Antibody changes at the surface of a yeast thioredoxin domain

The target is a thioredoxin domain-containing protein from the yeast family Phaffomycetaceae, and the sequence used may be a single domain of it.

Target sequence: MTITKGSKVDPTYSFQYIDAKSKEPASISTAELEKGLYVLVGVPAAFSPPCSEQHLPSYIANVDTFAERGAKILVIDTDNLFANRAWSKSFNVDDKQDKILFVSDVGGKYLKSIGLTTNEVGPLGEVSARFAAVVKDGVFFYVGKEESVGFVDASSAEKLLAEYIK

Starting antibody Fv: VH: QVQLVQSGAEVKKPGASVKVSCKASGYTLEEHLFHWVRQAPGQGLEWMGYIVMQVDYKEYNQKFKDRVTMTRDTSTSTVYMELSSLRSEDTAVYYCAREKLFDARNLYWGQGTLVTVSS VL: DVVMTQSPLSLPVTLGQPASISCRSSQSLDDGGVIIYVHWFQQRPGQSPRRLIYKTSNRASGVPDRFSGSGSGTDFTLKISRVEAEDVGVYYCSQYNLEGSTFGGGTKVEIK

Backbone model:
Amino acid sequence: MTITKGSKVDPTYSFQYIDAKSKEPASISTAELEKGLYVLVGVPAAFSPPCSEQHLPSYIANVDTFAERGAKILVIDTDNLFANRAWSKSFNVDDKQDKILFVSDVGGKYLKSIGLTTNEVGPLGEVSARFAAVVKDGVFFYVGKEESVGFVDASSAEKLLAEYIK
Amino acid sequence: QVQLVQSGAEVKKPGASVKVSCKASGYTLEEHLFHWVRQAPGQGLEWMGYIVMQVDYKEYNQKFKDRVTMTRDTSTSTVYMELSSLRSEDTAVYYCAREKLFDARNLYWGQGTLVTVSS
Amino acid sequence: DVVMTQSPLSLPVTLGQPASISCRSSQSLDDGGVIIYVHWFQQRPGQSPRRLIYKTSNRASGVPDRFSGSGSGTDFTLKISRVEAEDVGVYYCSQYNLEGSTFGGGTKVEIK
Repeated sequence: MTITKGSKVDPTYSFQYIDAKSKEPASISTAELEKGLYVLVGVPAAFSPPCSEQHLPSYIANVDTFAERGAKILVIDTDNLFANRAWSKSFNVDDKQDKILFVSDVGGKYLKSIGLTTNEVGPLGEVSARFAAVVKDGVFFYVGKEESVGFVDASSAEKLLAEYIK
Repeated sequence: QVQLVQSGAEVKKPGASVKVSCKASGYTLEEHLFHWVRQAPGQGLEWMGYIVMQVDYKEYNQKFKDRVTMTRDTSTSTVYMELSSLRSEDTAVYYCAREKLFDARNLYWGQGTLVTVSS
Repeated sequence: DVVMTQSPLSLPVTLGQPASISCRSSQSLDDGGVIIYVHWFQQRPGQSPRRLIYKTSNRASGVPDRFSGSGSGTDFTLKISRVEAEDVGVYYCSQYNLEGSTFGGGTKVEIK
């Protein structure tokens, strides 16, 4: 059930966000992943200390490096678009949506379809596992799911930059 | 057709609070945004804020931030606007208006609720 | 905060003739890439308002095609190509996005 290297992106899903220029609700289709290079970063919750202090900071610090290497980052969780907008603002990257975009998988539909949800965080219900993935022209090239949401290893920006985004 | 039915007119003394309700007819799973807009006698429209039904997100006009509270009850499709520390200047018709979060084409208005603040 | 200034405040019109209402925002909307949408509302005597135009130029459902909206930057316009008796009322422009909304002061349209 979990998505693996060599799998194709299912183009029939969408994520929600708030567009920084118009300040309006917007959607991005998974069909957009069919061309180009994308890094998907899945996190259990916006604003949680592990996500904000251990996982995301290195992606934020290297956002221009990912972009120079041709990659756009999608930060994905099951939180609402208002929460994710505020979270991106907390990193001062809400105006860099061409490089890093914080998106909402409403109801966890996409994450569930690729086997990247977890109930490990109990009170939060079904949320994203902690993961990072590399998608090249609609094909998963790397899927790094953490064994538990408390770890940042397979999903680290450092690993992706060293091994997959060159 | 969507109908928004608001609670009845109220007469209040200065310093009191008022809570106006707005109930939407029909069931929907789509996310909706409810505005509150007031109109003092002989005056124009003044936006007070909005509340998002399912996610319970609120945005208030800074003019009212310290006196307004918006809440909702998803089980009854009802939103509420409470204005505290009322003044005579708060005498107005209070409207609710609803639109879909992702589709601005249609905005449906309630009938309005007259709130009179007099000593 | 954005201030929306309408002109004229009162607009006497002749049936069958065109009418034009202007709305100006206090801030340029492309400074730093921020996009503003302007919406137009009609309030007939004794009625709740209704939306005529959304996102500057799009007619809401059921709005006759004699109503049109246009504009960019700081200057926005509502036009009525041929005024009818039912068009009497007060017209409001509004800027709106998820950070907030501001109405213009209104333009009263009445038949000469």

The site has two parts. A stretch of strand and loop runs from Gln16 to Ala26 and includes Lys21, Lys23, Glu24 and Pro25. Beside it, Asn80 leads into a helical segment bearing Leu81, Phe82, Arg85 and Lys89.

Antibody residues are labelled heavy-chain or light-chain and numbered sequentially along each chain; unlabelled residues belong to the target. All structures and binding outcomes here are computed, and none has been checked by experiment. Each round modifies the reference, meaning the best design so far, and is compared with it.

Round 1. Heavy-chain Phe102→His is paired with light-chain Gly33→Arg. The phenylalanine, in CDR-H3, lies against Gln16, Pro25 and Ala26, while the glycine, in CDR-L1, grazes Lys21. Predicted binding is far weaker, and the starting design remains the reference. The variant cannot be placed reliably on the target. Histidine may be too polar for this patch, or arginine may repel Lys21, but the effects cannot be separated.

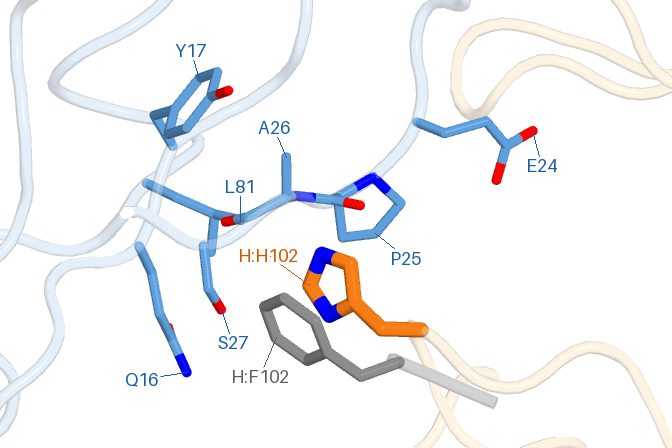
Heavy-chain Phe102→His is overlaid on the reference pose near Gln16, Pro25 and Ala26, with the old side chain gray, the new one orange and target residues blue. These views use one predicted model apiece and draw its polar contacts as dashes; the text counts only contacts that most of the models share.

Round 2. Heavy-chain Leu107→Ile alters a CDR-H3 residue with no persistent target contact. Computed binding is about the same, and the change is not kept. Isoleucine also stays clear of the target, which probably explains why moving the side-chain branch matters so little.

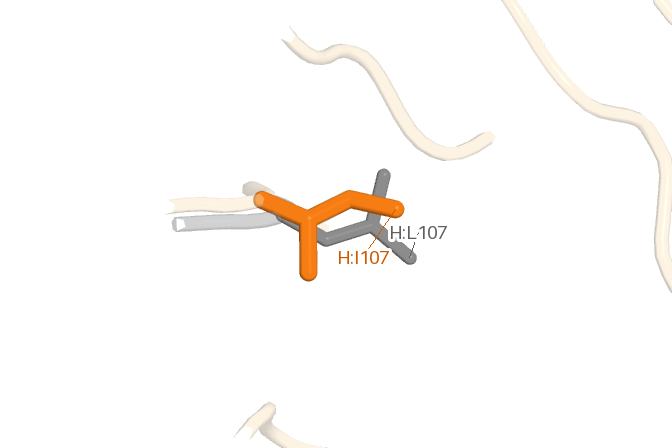
Heavy-chain Leu107→Ile is shown, with no target residue near enough to draw.

Round 3. Light-chain Ile35→Trp and Tyr37→Val both fall in CDR-L1. The isoleucine rests against Lys21 and Ser22 and forms a backbone hydrogen bond with Lys21; the tyrosine meets Glu24. Predicted affinity decreases sharply, so both changes are dropped. No dependable pose emerges. Bulky tryptophan could disturb the backbone pairing, and valine could be too short to reach Glu24.

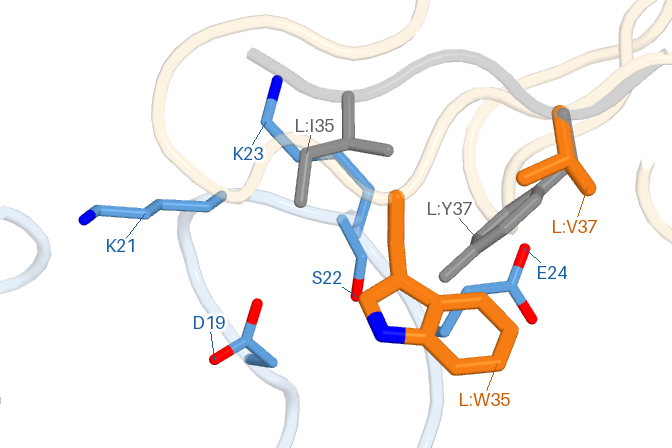
Light-chain Ile35→Trp and Tyr37→Val are overlaid on the reference pose beside Lys21, Ser22 and Glu24.

Round 4. Heavy-chain Tyr57→Asp replaces a CDR-H2 ring that leans on Phe82. Computed binding goes down steeply, and tyrosine stays. The variant's placement is uncertain, but the likely cause is the exchange of aromatic packing for a short, charged group that is costly to bury beside a hydrophobic ring.

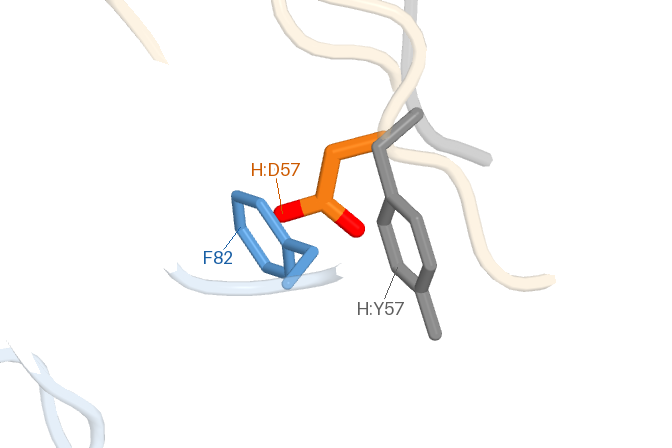
Heavy-chain Tyr57→Asp is overlaid on the reference pose next to Phe82.

Round 5. Light-chain Leu98→Phe enlarges a CDR-L3 residue that spans both parts of the site. The leucine touches Ile18, Lys23, Glu24, Pro25 and Phe82, and its backbone hydrogen-bonds to that of Lys23. The result is much weaker predicted binding, and the change is rejected. No reliable complex is obtained. Since both side chains are hydrophobic, shape is the probable problem: a rigid ring may not fit where leucine does.

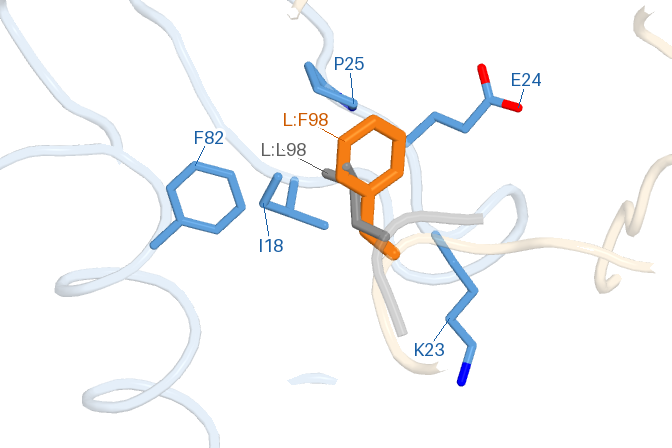
Light-chain Leu98→Phe is shown among Ile18, Lys23, Glu24, Pro25 and Phe82.

Round 6. Heavy-chain Tyr57→Ala removes the ring beside Phe82, and light-chain Ile35→Asp replaces the side chain lying along Lys21 and Ser22. Predicted affinity decreases greatly, leaving the reference as it is. The pose is too uncertain to show whether aspartate pairs with Lys21. Lost packing against Phe82 would agree with round 4, although the light-chain change may also contribute.

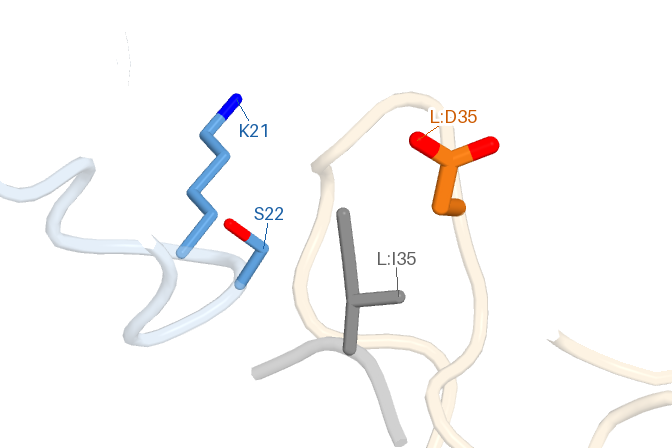
Light-chain Ile35→Asp is overlaid on the reference pose near Lys21 and Ser22.

Round 7. In CDR-L3, light-chain Tyr96→Gln accompanies light-chain Glu99→Thr. The tyrosine only brushes Glu24, whereas the glutamate forms salt bridges with Lys23, Arg85 and Lys89. Computed binding goes far down, and neither change is retained. The variant has no trustworthy pose. Removing the negative charge that faces this basic cluster is a plausible cause, though it is not tested alone.

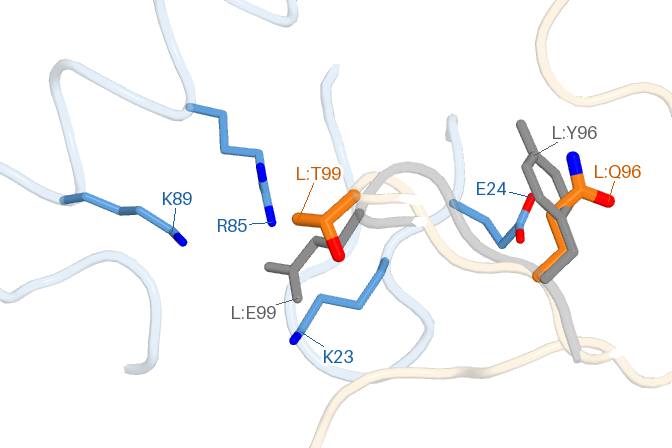
Light-chain Tyr96→Gln and Glu99→Thr are overlaid on the reference pose with Lys23, Glu24, Arg85 and Lys89.

Round 8. Heavy-chain Val55→Ile lengthens a CDR-H2 side chain that touches Asn80 and Phe82. Predicted affinity increases, and this variant becomes the reference. Isoleucine meets the same partners. Its extra carbon probably fills the space beside them more closely while preserving valine's branched shape.

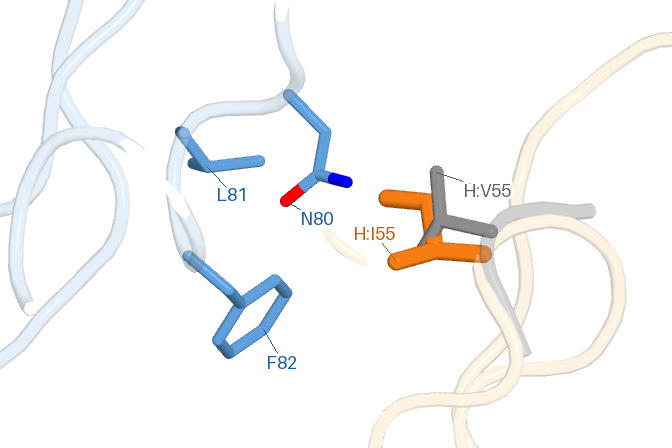
Heavy-chain Val55→Ile is shown with Asn80, Leu81 and Phe82.

Round 9. Heavy-chain Glu31→Leu, in CDR-H1, is combined with light-chain Val34→Ile, in CDR-L1. The glutamate has no lasting target contact, and the valine just reaches Lys21. Predicted binding is essentially unchanged, so the pair is set aside. Leucine grazes Leu81, and isoleucine still only skims Lys21. Elsewhere, heavy-chain Tyr57 gains a hydrogen bond to Arg85, heavy-chain Leu101 meets Leu81 and light-chain Lys55 meets Glu24, while light-chain Glu99 loses its packing against Arg85. New contacts in a model need not add up to a benefit.

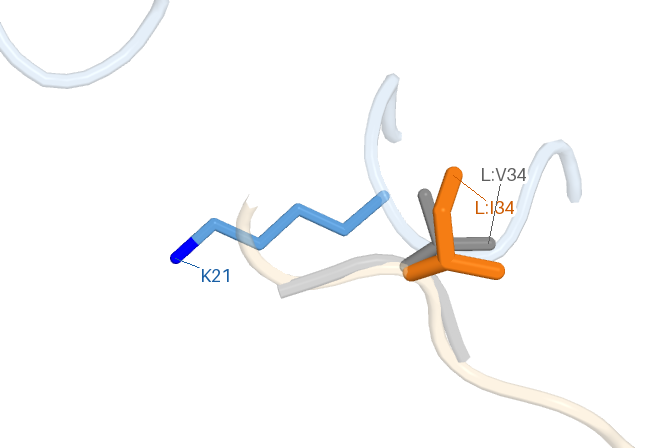
Light-chain Val34→Ile is shown beside Lys21.

Round 10. Light-chain Asn97→Glu and Glu99→Gln move a negative charge along CDR-L3. The asparagine lies against Lys23, and the original glutamate pairs with the basic cluster. A large decrease in predicted affinity follows, and the reference stands. No clear pose is found. As in round 7, the lost salt bridges are suspect, and an acid nearby apparently cannot substitute. The new glutamate might also be repelled by Glu24.

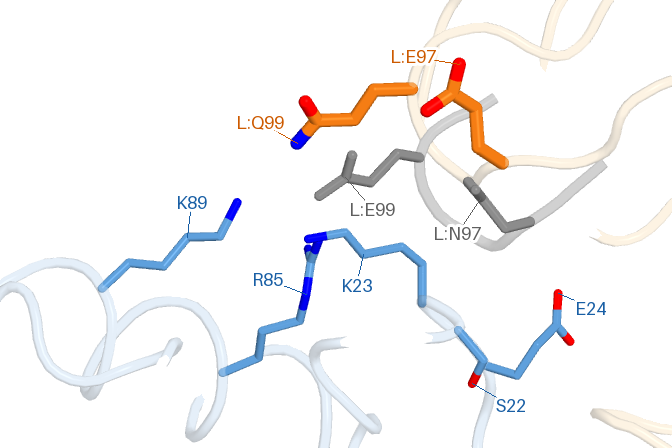
Light-chain Asn97→Glu and Glu99→Gln are overlaid on the reference pose near Lys23, Glu24, Arg85 and Lys89.

Round 11. Heavy-chain Met53→Leu, in CDR-H2, and light-chain Asp30→Leu, in CDR-L1, alter residues that make no sustained contact with the target. Computed binding holds roughly level, and neither is adopted. Light-chain Lys55 gains contact with Glu24, but both leucines remain outside the interface, which probably accounts for the indifference.

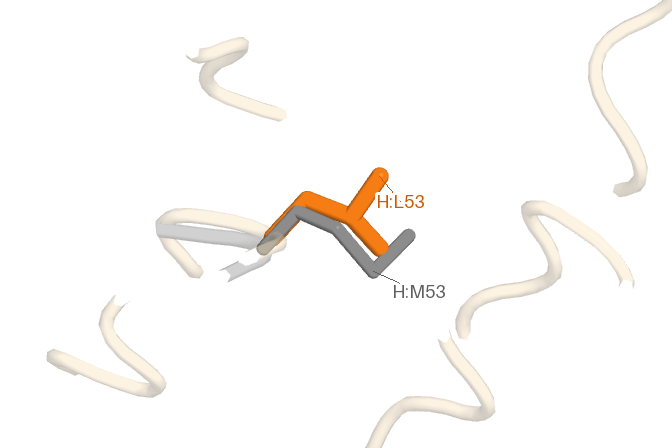
Heavy-chain Met53→Leu is shown, with no target residue within drawing range.

Round 12. Light-chain Tyr37→Phe removes the hydroxyl from a residue that touches Ser22 and Glu24 in the current reference. Predicted affinity scarcely moves, and tyrosine is retained. Phenylalanine keeps the Glu24 contact but not that with Ser22, and light-chain Glu99 no longer rests against Arg85. The hydroxyl thus appears dispensable when the ring remains.

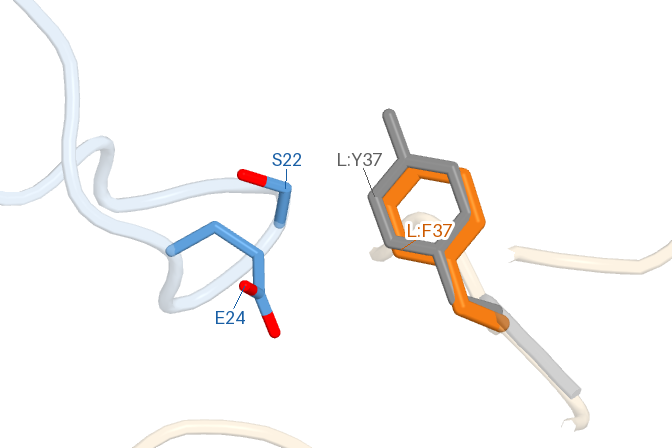
Light-chain Tyr37→Phe is shown with Ser22 and Glu24.

Round 13. Light-chain Val34→Ile is now paired with light-chain Tyr96→Met. The old residues make only glancing contact with Lys21 and Glu24, respectively. Predicted binding is stronger, and both changes enter the reference. The new side chains touch the same partners just as lightly, so the contacts do not explain the gain. The neutral result of round 9 hints at methionine or the combination, but neither change is tested alone.

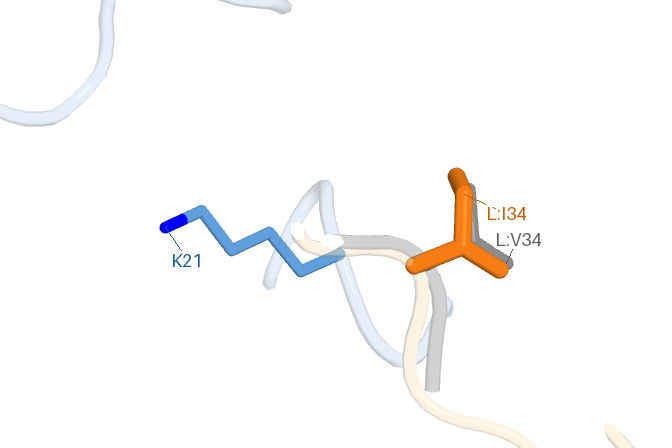
Light-chain Val34→Ile is shown next to Lys21.

Round 14. Heavy-chain Tyr50→Ile and Leu101→Phe alter the surroundings of Phe82. The CDR-H2 tyrosine brushes that ring, and the CDR-H3 leucine sits against both it and Pro25. Computed binding goes down markedly, and the pair is discarded. Isoleucine makes no stable contact, while phenylalanine keeps the leucine's partners and adds Leu81. Light-chain Lys55 gains a salt bridge to Glu24, but heavy-chain Val52 loses Phe82 and heavy-chain Phe102 loses Leu81. The new ring may crowd its neighbours, or removing the tyrosine may loosen the enclosure around Phe82.

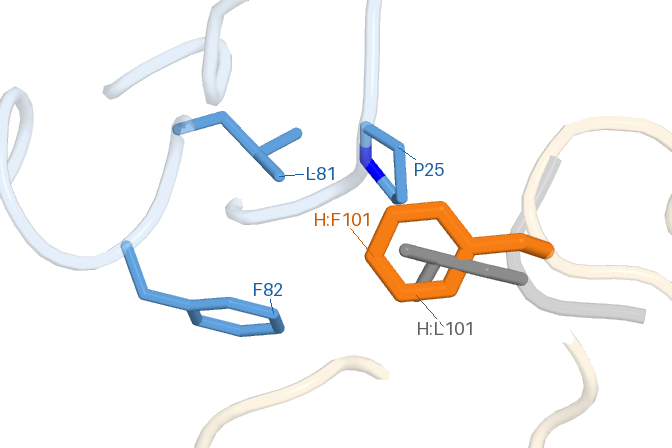
Heavy-chain Leu101→Phe is shown with Pro25, Leu81 and Phe82.

Round 15. Heavy-chain Phe102→Ser shortens the side chain covering Gln16, Pro25, Ala26 and, in this reference, Leu81. Predicted binding is much weaker, so phenylalanine stays. Serine retains only a faint contact with Gln16, and the antibody shifts on the target. This isolated change suggests that the ring anchors CDR-H3, consistent with round 1.

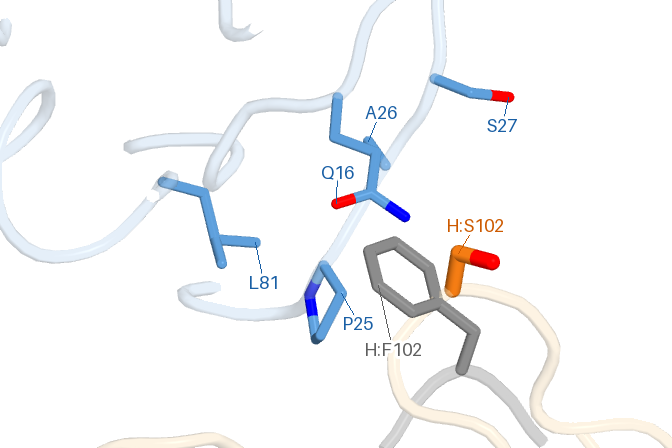
Heavy-chain Phe102→Ser is shown with Gln16, Pro25, Ala26 and Leu81.

The best design overall comes from round 13 and carries heavy-chain Val55→Ile with light-chain Val34→Ile and Tyr96→Met. Its predicted binding is far stronger than that of the starting antibody, and its interface is modelled with confidence.

Final sequences: VH: QVQLVQSGAEVKKPGASVKVSCKASGYTLEEHLFHWVRQAPGQGLEWMGYIVMQIDYKEYNQKFKDRVTMTRDTSTSTVYMELSSLRSEDTAVYYCAREKLFDARNLYWGQGTLVTVSS VL: DVVMTQSPLSLPVTLGQPASISCRSSQSLDDGGIIIYVHWFQQRPGQSPRRLIYKTSNRASGVPDRFSGSGSGTDFTLKISRVEAEDVGVYYCSQMNLEGSTFGGGTKVEIK

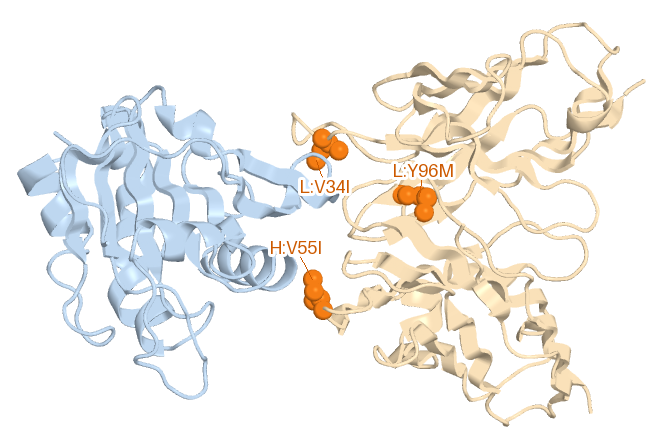
The final complex shows the target in pale blue and the antibody in pale orange, with side chains that differ from the start as orange spheres.

Against this target, the predictions favor a closely fitted hydrophobic surface around Phe82 and Pro25. Aromatic heavy-chain Tyr57 and Phe102 supply it together with aliphatic heavy-chain Val52, Ile55 and Leu101 and light-chain Leu98. Modest enlargement helps at heavy-chain position 55, where isoleucine is preferred to valine.

Along the polar stretch, the favored design keeps backbone hydrogen bonds from light-chain Ile35 to Lys21 and from light-chain Leu98 to Lys23. Light-chain Glu99 provides a negative charge for Lys23 and Lys89, and either tyrosine or phenylalanine serves at light-chain position 37 beside Glu24. At the rim, light-chain Ile34 and Met96 are favored as a pair.

The predictions argue most directly against small polar replacements for heavy-chain Tyr57 or Phe102, and against phenylalanine in place of light-chain Leu98. Paired changes also caution, less conclusively, against neutralizing light-chain Glu99, making light-chain Ile35 bulky or charged, and reshaping heavy-chain Tyr50 and Leu101 together.